Biochemist: A loop glutamate on our target, the XisI protein from Armatimonadota, sits among the light-chain side chains of this antibody Fv. Here are the sequences.

Target: MKTVDELREAIRVVFAEWEKLPRLPSHWNVVGVSDTAHDRYTLNHINYKNDRYDSSLLAHLEIRDGKIWILTDNTEEGVATDLVREGVPKSLIVLGFYIPATREAGEFAVA

Starting design: VH: QVQLQESGAEVMKPGASVKISCKATGYTSTKAVIEWMKQRPGGGLEYIGEIVPKFDLTYYNEKFKGKATFTADTSSNTAYMQLSSLTSEDSAVYYCARKEDWSRYWGQGTTLTVSS VL: DIELTQSPATLSVTPGDSVSLSCRASQSVIFFLHWYQQKSHEPPRLLIKYAAILDSGIPSRFSGSGSGTDFTLSINSVETEDFGMYFCGQKLNHRATFGGGTKLEIK

The predicted pose of the binder on its target:
Amino acid sequence: MKTVDELREAIRVVFAEWEKLPRLPSHWNVVGVSDTAHDRYTLNHINYKNDRYDSSLLAHLEIRDGKIWILTDNTEEGVATDLVREGVPKSLIVLGFYIPATREAGEFAVA
Amino acid sequence: QVQLQESGAEVMKPGASVKISCKATGYTSTKAVIEWMKQRPGGGLEYIGEIVPKFDLTYYNEKFKGKATFTADTSSNTAYMQLSSLTSEDSAVYYCARKEDWSRYWGQGTTLTVSS
Amino acid sequence: DIELTQSPATLSVTPGDSVSLSCRASQSVIFFLHWYQQKSHEPPRLLIKYAAILDSGIPSRFSGSGSGTDFTLSINSVETEDFGMYFCGQKLNHRATFGGGTKLEIK
Repeated sequence: MKTVDELREAIRVVFAEWEKLPRLPSHWNVVGVSDTAHDRYTLNHINYKNDRYDSSLLAHLEIRDGKIWILTDNTEEGVATDLVREGVPKSLIVLGFYIPATREAGEFAVA
Repeated sequence: QVQLQESGAEVMKPGASVKISCKATGYTSTKAVIEWMKQRPGGGLEYIGEIVPKFDLTYYNEKFKGKATFTADTSSNTAYMQLSSLTSEDSAVYYCARKEDWSRYWGQGTTLTVSS
Repeated sequence: DIELTQSPATLSVTPGDSVSLSCRASQSVIFFLHWYQQKSHEPPRLLIKYAAILDSGIPSRFSGSGSGTDFTLSINSVETEDFGMYFCGQKLNHRATFGGGTKLEIK
């Protein structure tokens, strides 16, 4: 079983790996924002072009009741895959962007 | 090292069915997803769909529903694609690829010729 | 479905020329766009992942750029081994799509 601190560390490691991606020819690329006080975590794509910044959400994660809730996931393979690779049990991950009926048919936690 | 080995070339008559295999070796992932693509001579790649063998999950391009059926045998690390009711439009090279790692690993291709 | 439109359909060049190949997506793929090379009778070969990251073993004369909907593959000083087909591809939402391809051929 994983403690809440172990879940926080898993998210930190996943975000750090995303932040290591080589930059496109722009000022920023991928930035993680972690609010451990409220257990809210976002992964963002930041682009700099023509003296302007633009940002878009790649993923939004929260820790709720000892589980990682993924509320948004615009990544190609899914952030849940990254978390499982970091040792987070599937029973501690909730795909919150699905309705409960769809979650019941899947491999992750329902709630 | 990951390798994908497809079954050999097939010559089939219209109306028949064929089953193409894709055997994976060199495991580095517990969650392999096998994609299937069609390529007609001189043409581009057309996505047929994918299967997640470990979880028996399948996703099909709407154009190929009813034409293609995916199965897998996890004990032999082999994915299968069956094509039914063959027509000359099904003549193509068929590839399997492993979706993870940005589709770095592809099978060698299976040439299907459908002729009377 | 996310359509990928490649242009031009064909590039005829001499070895030593530098070229750029275009891929335009019908909606944003952020940076989740990949480039492949395909030679006759061979499966595709991964060149560039995530729009701009060269795969291991790919020569540095290849480069990629872009984000959102507009992407470019560049080859600086084309070599004879570079002739063949080039495809962009995306794999979001269990619905992979590929561009129609650009043929790079000797003039």

Structural biologist: That is Glu76, near a hydrophobic patch that includes Trp18 and Leu58. Every structure and binding effect we discuss is computed, not measured. Numbering runs sequentially along each chain; antibody residues are marked heavy or light, and the rest are the target's.

Biochemist: What happens with light isoleucine 30 to lysine in CDR-L1, plus light isoleucine 53 to valine in CDR-L2?

Structural biologist: Computed binding goes down sharply. Light Ile30 rests against His45 and Leu58, and light Ile53 against Pro22. The variant has no reliable placement, so its contacts cannot tell us which substitution matters.

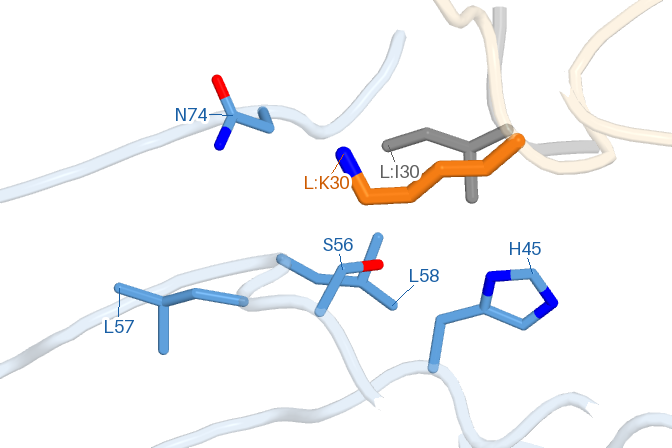
Light isoleucine 30 to lysine near His45 and Leu58, with the old side chain gray, the new orange and the target blue. Only one of the repeated predictions is pictured each time, with dashes for its possible hydrogen bonds; the discussion ignores those that don't recur across predictions.

Biochemist: And heavy phenylalanine 55 to histidine in CDR-H2, with light phenylalanine 31 to methionine in CDR-L1?

Structural biologist: That comes out ahead in the prediction and becomes the running best. Light Met31 keeps Trp18, His45 and Leu58, trading Leu21 and Val30 for Trp28, while heavy His55 only grazes Glu107, where the phenylalanine packed. Flexible methionine may fit the patch better, but the pair shares the credit.

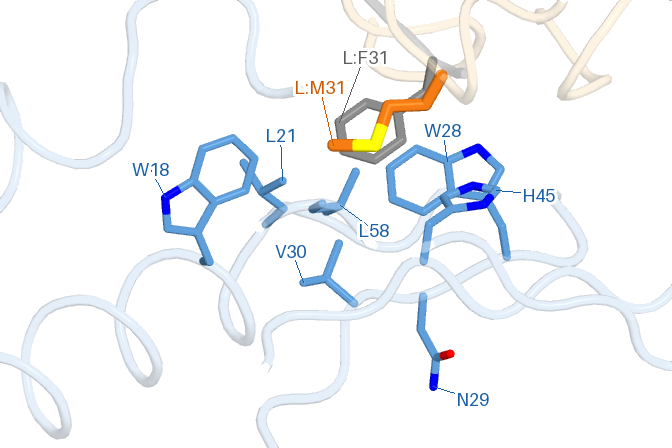
Light phenylalanine 31 to methionine among Trp18, Trp28, His45 and Leu58.

Biochemist: How about light isoleucine 53 to leucine with, in CDR-L3, light lysine 91 to asparagine and light leucine 92 to lysine?

Structural biologist: Computed binding is about level, so none is kept. Light Leu53 adds Leu24, light Lys92 leaves Glu76 to hydrogen-bond with Asn74, and light 91 still just brushes Glu76. The antibody shifts, reaching Arg85 but losing a hydrogen bond to Asn47; the exchanges may cancel.

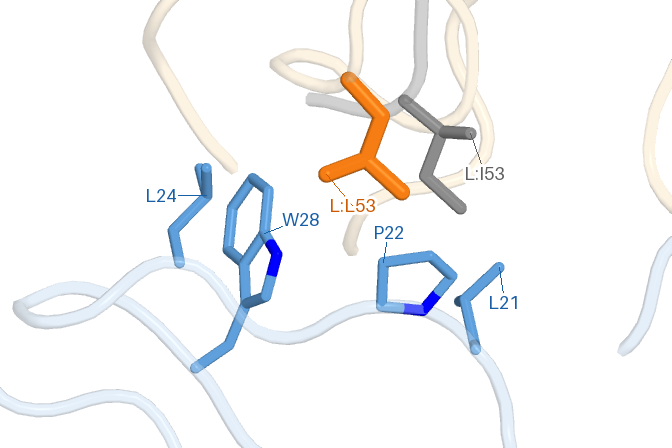
Light isoleucine 53 to leucine beside Leu21, Pro22 and Leu24.

Biochemist: Light isoleucine 30 to asparagine, alone?

Structural biologist: A predicted loss. Asparagine hydrogen-bonds to Ser56 and still touches Leu58, but gives up His45. I infer that a polar bond repays little on strands that favor hydrophobic cover.

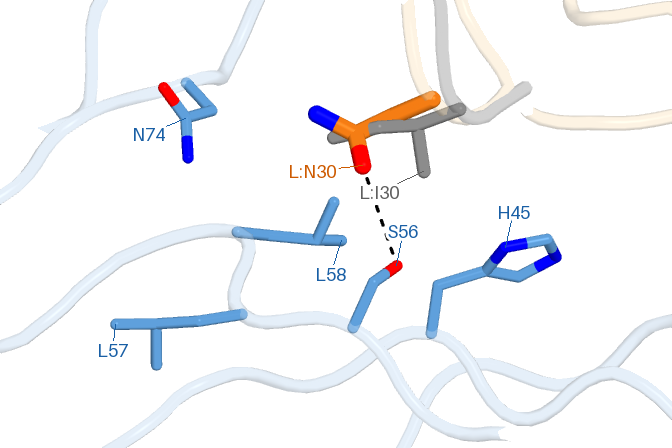
Light isoleucine 30 to asparagine near His45, Ser56 and Leu58.

Biochemist: Heavy threonine 30 to lysine, in CDR-H1?

Structural biologist: The prediction hardly moves, and threonine stays. Neither side chain makes lasting contact with the target, which probably explains the indifference.

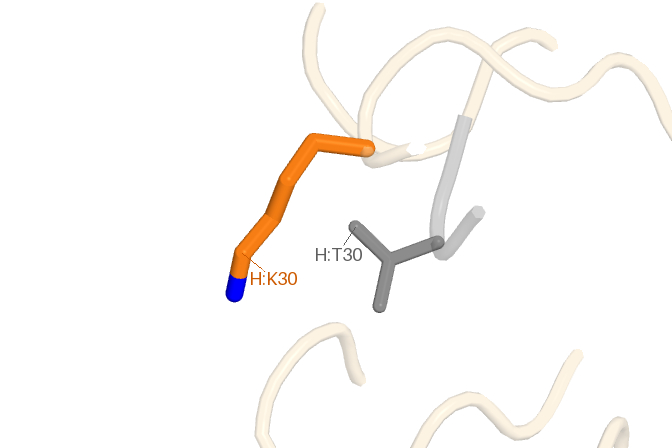
Heavy threonine 30 to lysine, with no target residue close enough to draw.

Biochemist: What of light isoleucine 30 to leucine with light leucine 92 to isoleucine?

Structural biologist: No real predicted change, so neither carries forward. Light Leu30 keeps Ser56 but drops His45 and Leu58, and light 92 moves from Glu76 to Asn74. The shifted antibody gains heavy-chain contacts with helical Val84 and Arg85, perhaps compensating.

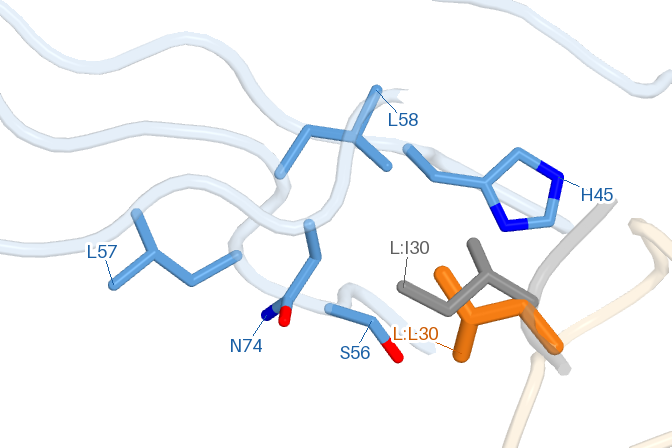
Light isoleucine 30 to leucine near His45, Ser56 and Leu58.

Biochemist: Next, light phenylalanine 32 to glutamate in CDR-L1, and light leucine 54 to phenylalanine in CDR-L2?

Structural biologist: This is computed to be strongly unfavorable. Light Glu32 loses the ring's packing on Trp18 and Leu58, and although it hydrogen-bonds to the Glu76 backbone, it brings two negative charges together. Light 54 stays off the target, so I suspect the glutamate.

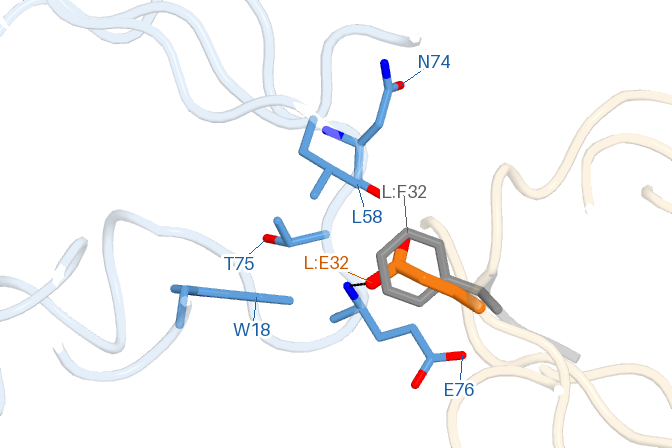
Light phenylalanine 32 to glutamate near Trp18, Leu58 and Glu76.

Biochemist: And light phenylalanine 32 to asparagine, with heavy tryptophan 102 to phenylalanine in CDR-H3?

Structural biologist: It comes out far behind in the prediction, with no dependable binding geometry. Light Phe32 spans Trp18, Leu58, Thr75 and Glu76, whereas heavy Trp102 only skims Glu76. Losing hydrophobic cover is a plausible cause, though either substitution could contribute.

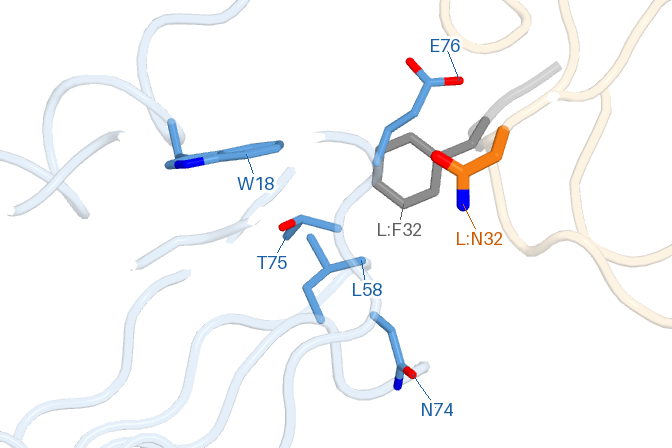
Light phenylalanine 32 to asparagine, overlaid on the earlier pose near Trp18, Leu58 and Glu76.

Biochemist: What about light phenylalanine 32 to isoleucine, light leucine 54 to isoleucine and, in CDR-H3, heavy glutamate 100 to aspartate?

Structural biologist: Computed binding goes up, and all three enter the running best. Light Ile32 retains Trp18, Leu58 and Glu76 but releases Thr75. Heavy 100 still grazes Glu77, and light 54 remains uninvolved. The antibody resettles, with heavy Lys31 on Arg85 and heavy His55 on Val84. A smaller hydrophobe may permit that fit, but its effect is not isolated.

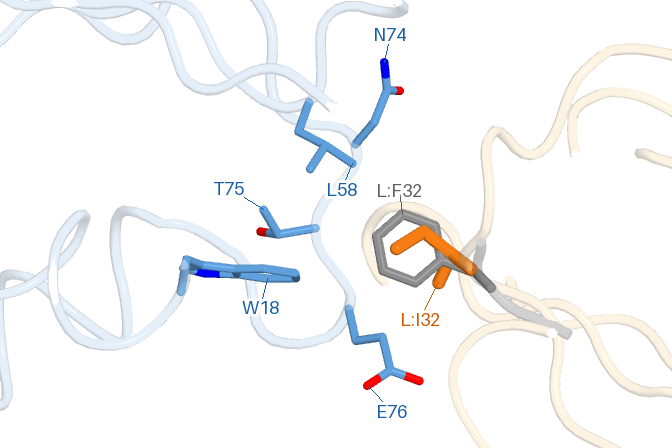
Light phenylalanine 32 to isoleucine near Trp18, Leu58 and Glu76.

Biochemist: Heavy lysine 31 to leucine in CDR-H1, with heavy tyrosine 59 to histidine in CDR-H2?

Structural biologist: A large predicted loss. Heavy 31 loses its packing and backbone hydrogen bond with Arg85, and heavy 59 its hydrogen bond to Thr81. The antibody moves, and neighboring contacts with Val84 and Lys90 vanish too, suggesting that this heavy-chain foothold matters.

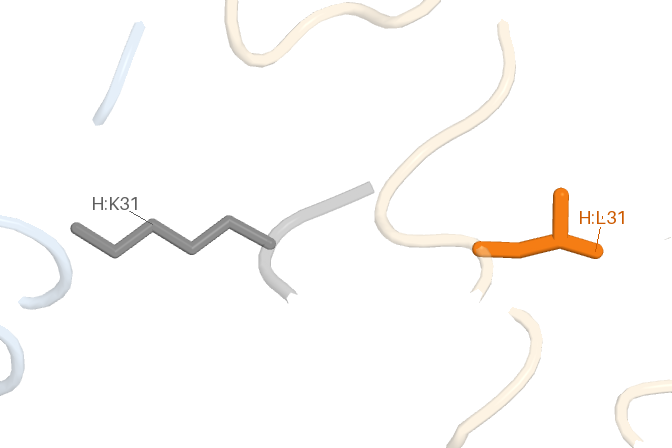
Heavy lysine 31 to leucine, with the old binder overlaid on the new pose and no target residue close enough to draw.

Biochemist: Heavy aspartate 100 to alanine, with light isoleucine 30 to proline?

Structural biologist: Computed binding goes down steeply, and no trustworthy pose emerges. Heavy Asp100 scarcely meets Glu77, but light Ile30 covers His45, Ser56, Leu58 and Asn74. Proline constrains the backbone and might distort that loop, though the alanine cannot be cleared.

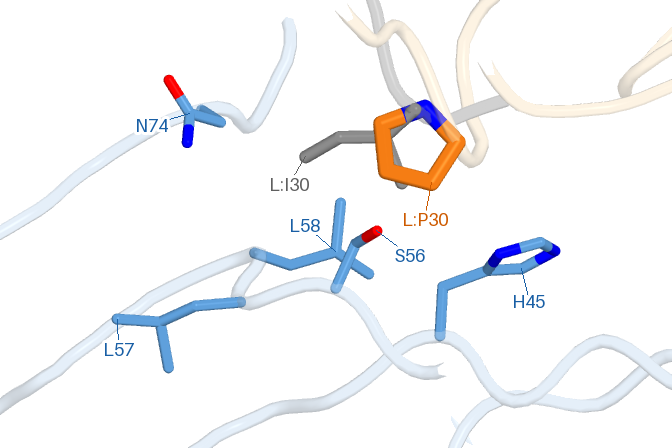
Light isoleucine 30 to proline, overlaid on the earlier pose near His45, Ser56, Leu58 and Asn74.

Biochemist: Light asparagine 93 to leucine, in CDR-L3?

Structural biologist: It is computed to be favorable and joins the running best. Leucine gives up a hydrogen bond to the Asp73 backbone, but still packs there, keeps the backbone pairing with Thr75 and reaches Phe97. Covering that aromatic ring probably explains the predicted gain, even as light Met31 slips off Trp18.

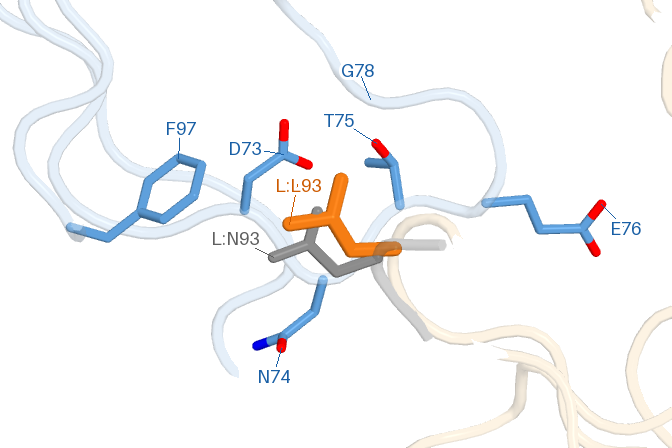
Light asparagine 93 to leucine beside Asp73, Thr75 and Phe97.

Biochemist: Suppose we combine heavy tryptophan 102 to phenylalanine, light methionine 31 to phenylalanine and light isoleucine 32 to phenylalanine?

Structural biologist: That falls far behind in the prediction. Light Phe31 keeps Trp28 and His45 but loses Leu58, while light 32 and heavy 102 keep their partners. Nearby, light Ile30 leaves Asn74 and light His34 stops packing on Glu76. The rings may crowd this arrangement, though the heavy substitution clouds the reading.

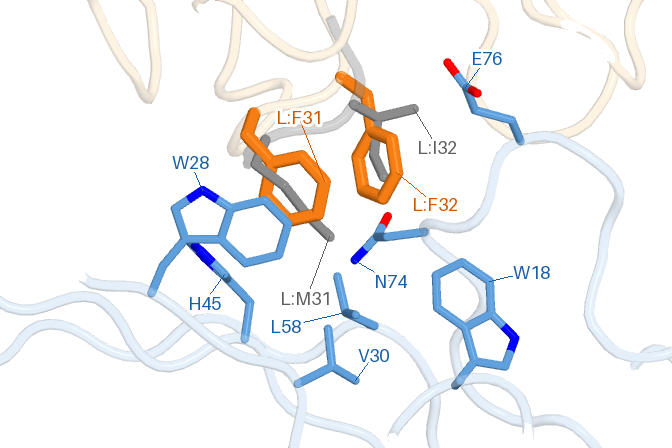
Light methionine 31 and isoleucine 32, each to phenylalanine, near Trp28, His45, Leu58 and Glu76.

Biochemist: And light isoleucine 32 to phenylalanine with light leucine 92 to isoleucine?

Structural biologist: The predicted loss is large. Light Phe32 adds Trp18 and Thr75, and light 92 stays on Asn74. However, light Ile30 loses Asn74, light Met31 loses Leu58, and light His34 loses its Glu76 packing. The ring seems to gain contacts at its neighbors' expense, though light Ile92 may contribute.

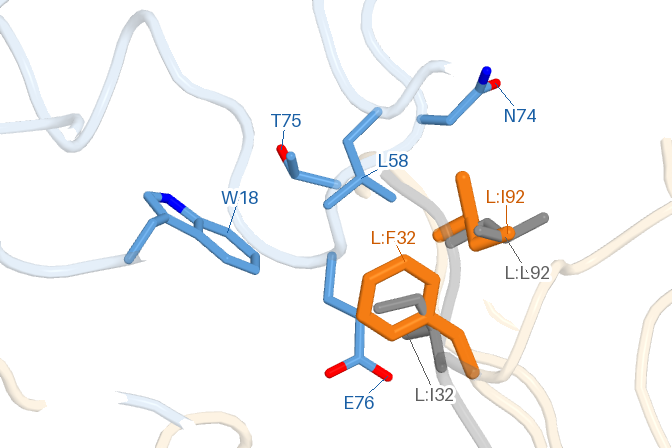
Light isoleucine 32 to phenylalanine and light leucine 92 to isoleucine near Trp18, Leu58, Asn74 and Glu76.

Biochemist: What about light isoleucine 32 to leucine, light leucine 92 to isoleucine and light leucine 93 to lysine?

Structural biologist: Computed binding goes down. Light Lys93 hydrogen-bonds to Asn74 but abandons Asp73 and Phe97. Light Leu32 adds Trp18, light 92 keeps Asn74, and light His34 again loses its Glu76 packing. Uncovering Phe97 is a likely cost, but the substitutions are inseparable here.

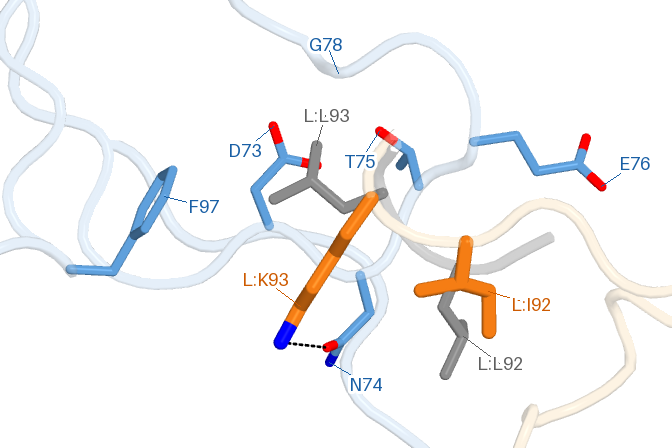
Light leucine 93 to lysine and light leucine 92 to isoleucine near Asp73, Asn74 and Phe97.

Biochemist: So which design is best overall?

Structural biologist: The one with heavy His55 and Asp100 and light Met31, Ile32, Ile54 and Leu93. It comes out far ahead of the start in the prediction, with a confidently modelled interface.

Final design: VH: QVQLQESGAEVMKPGASVKISCKATGYTSTKAVIEWMKQRPGGGLEYIGEIVPKHDLTYYNEKFKGKATFTADTSSNTAYMQLSSLTSEDSAVYYCARKDDWSRYWGQGTTLTVSS VL: DIELTQSPATLSVTPGDSVSLSCRASQSVIMILHWYQQKSHEPPRLLIKYAAIIDSGIPSRFSGSGSGTDFTLSINSVETEDFGMYFCGQKLLHRATFGGGTKLEIK

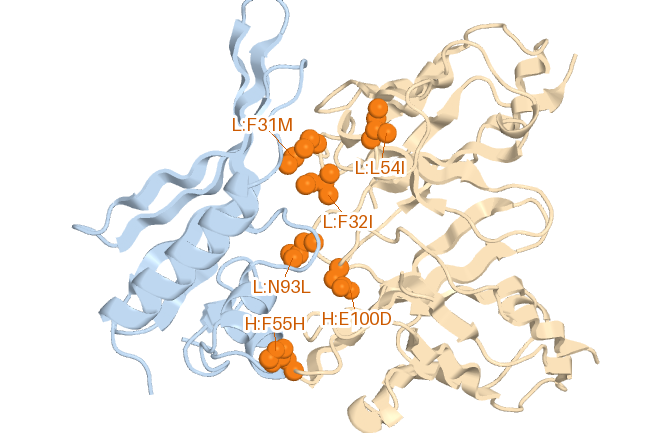
The final complex, with the target pale blue, the binder pale orange and changed side chains as orange spheres.

Biochemist: What does this target want from a binder?

Structural biologist: The predictions favor nonaromatic hydrophobes at light 30, 31 and 32 over the Trp28, His45 and Leu58 surface, and leucine at light 93 against Phe97. They retain hydrogen bonds to Glu76 from light His34, heavy Lys99 and the light His94 backbone, plus a foothold on Thr81, Val84, Arg85 and Lys90 through heavy Lys31, His55 and Leu57. They disfavor asparagine at light 30. On evidence from combined substitutions, also avoid lysine or proline there, polar or acidic residues at light 32, replacing heavy Lys31 and Tyr59 together, and restoring the light 32 ring once the interface has resettled.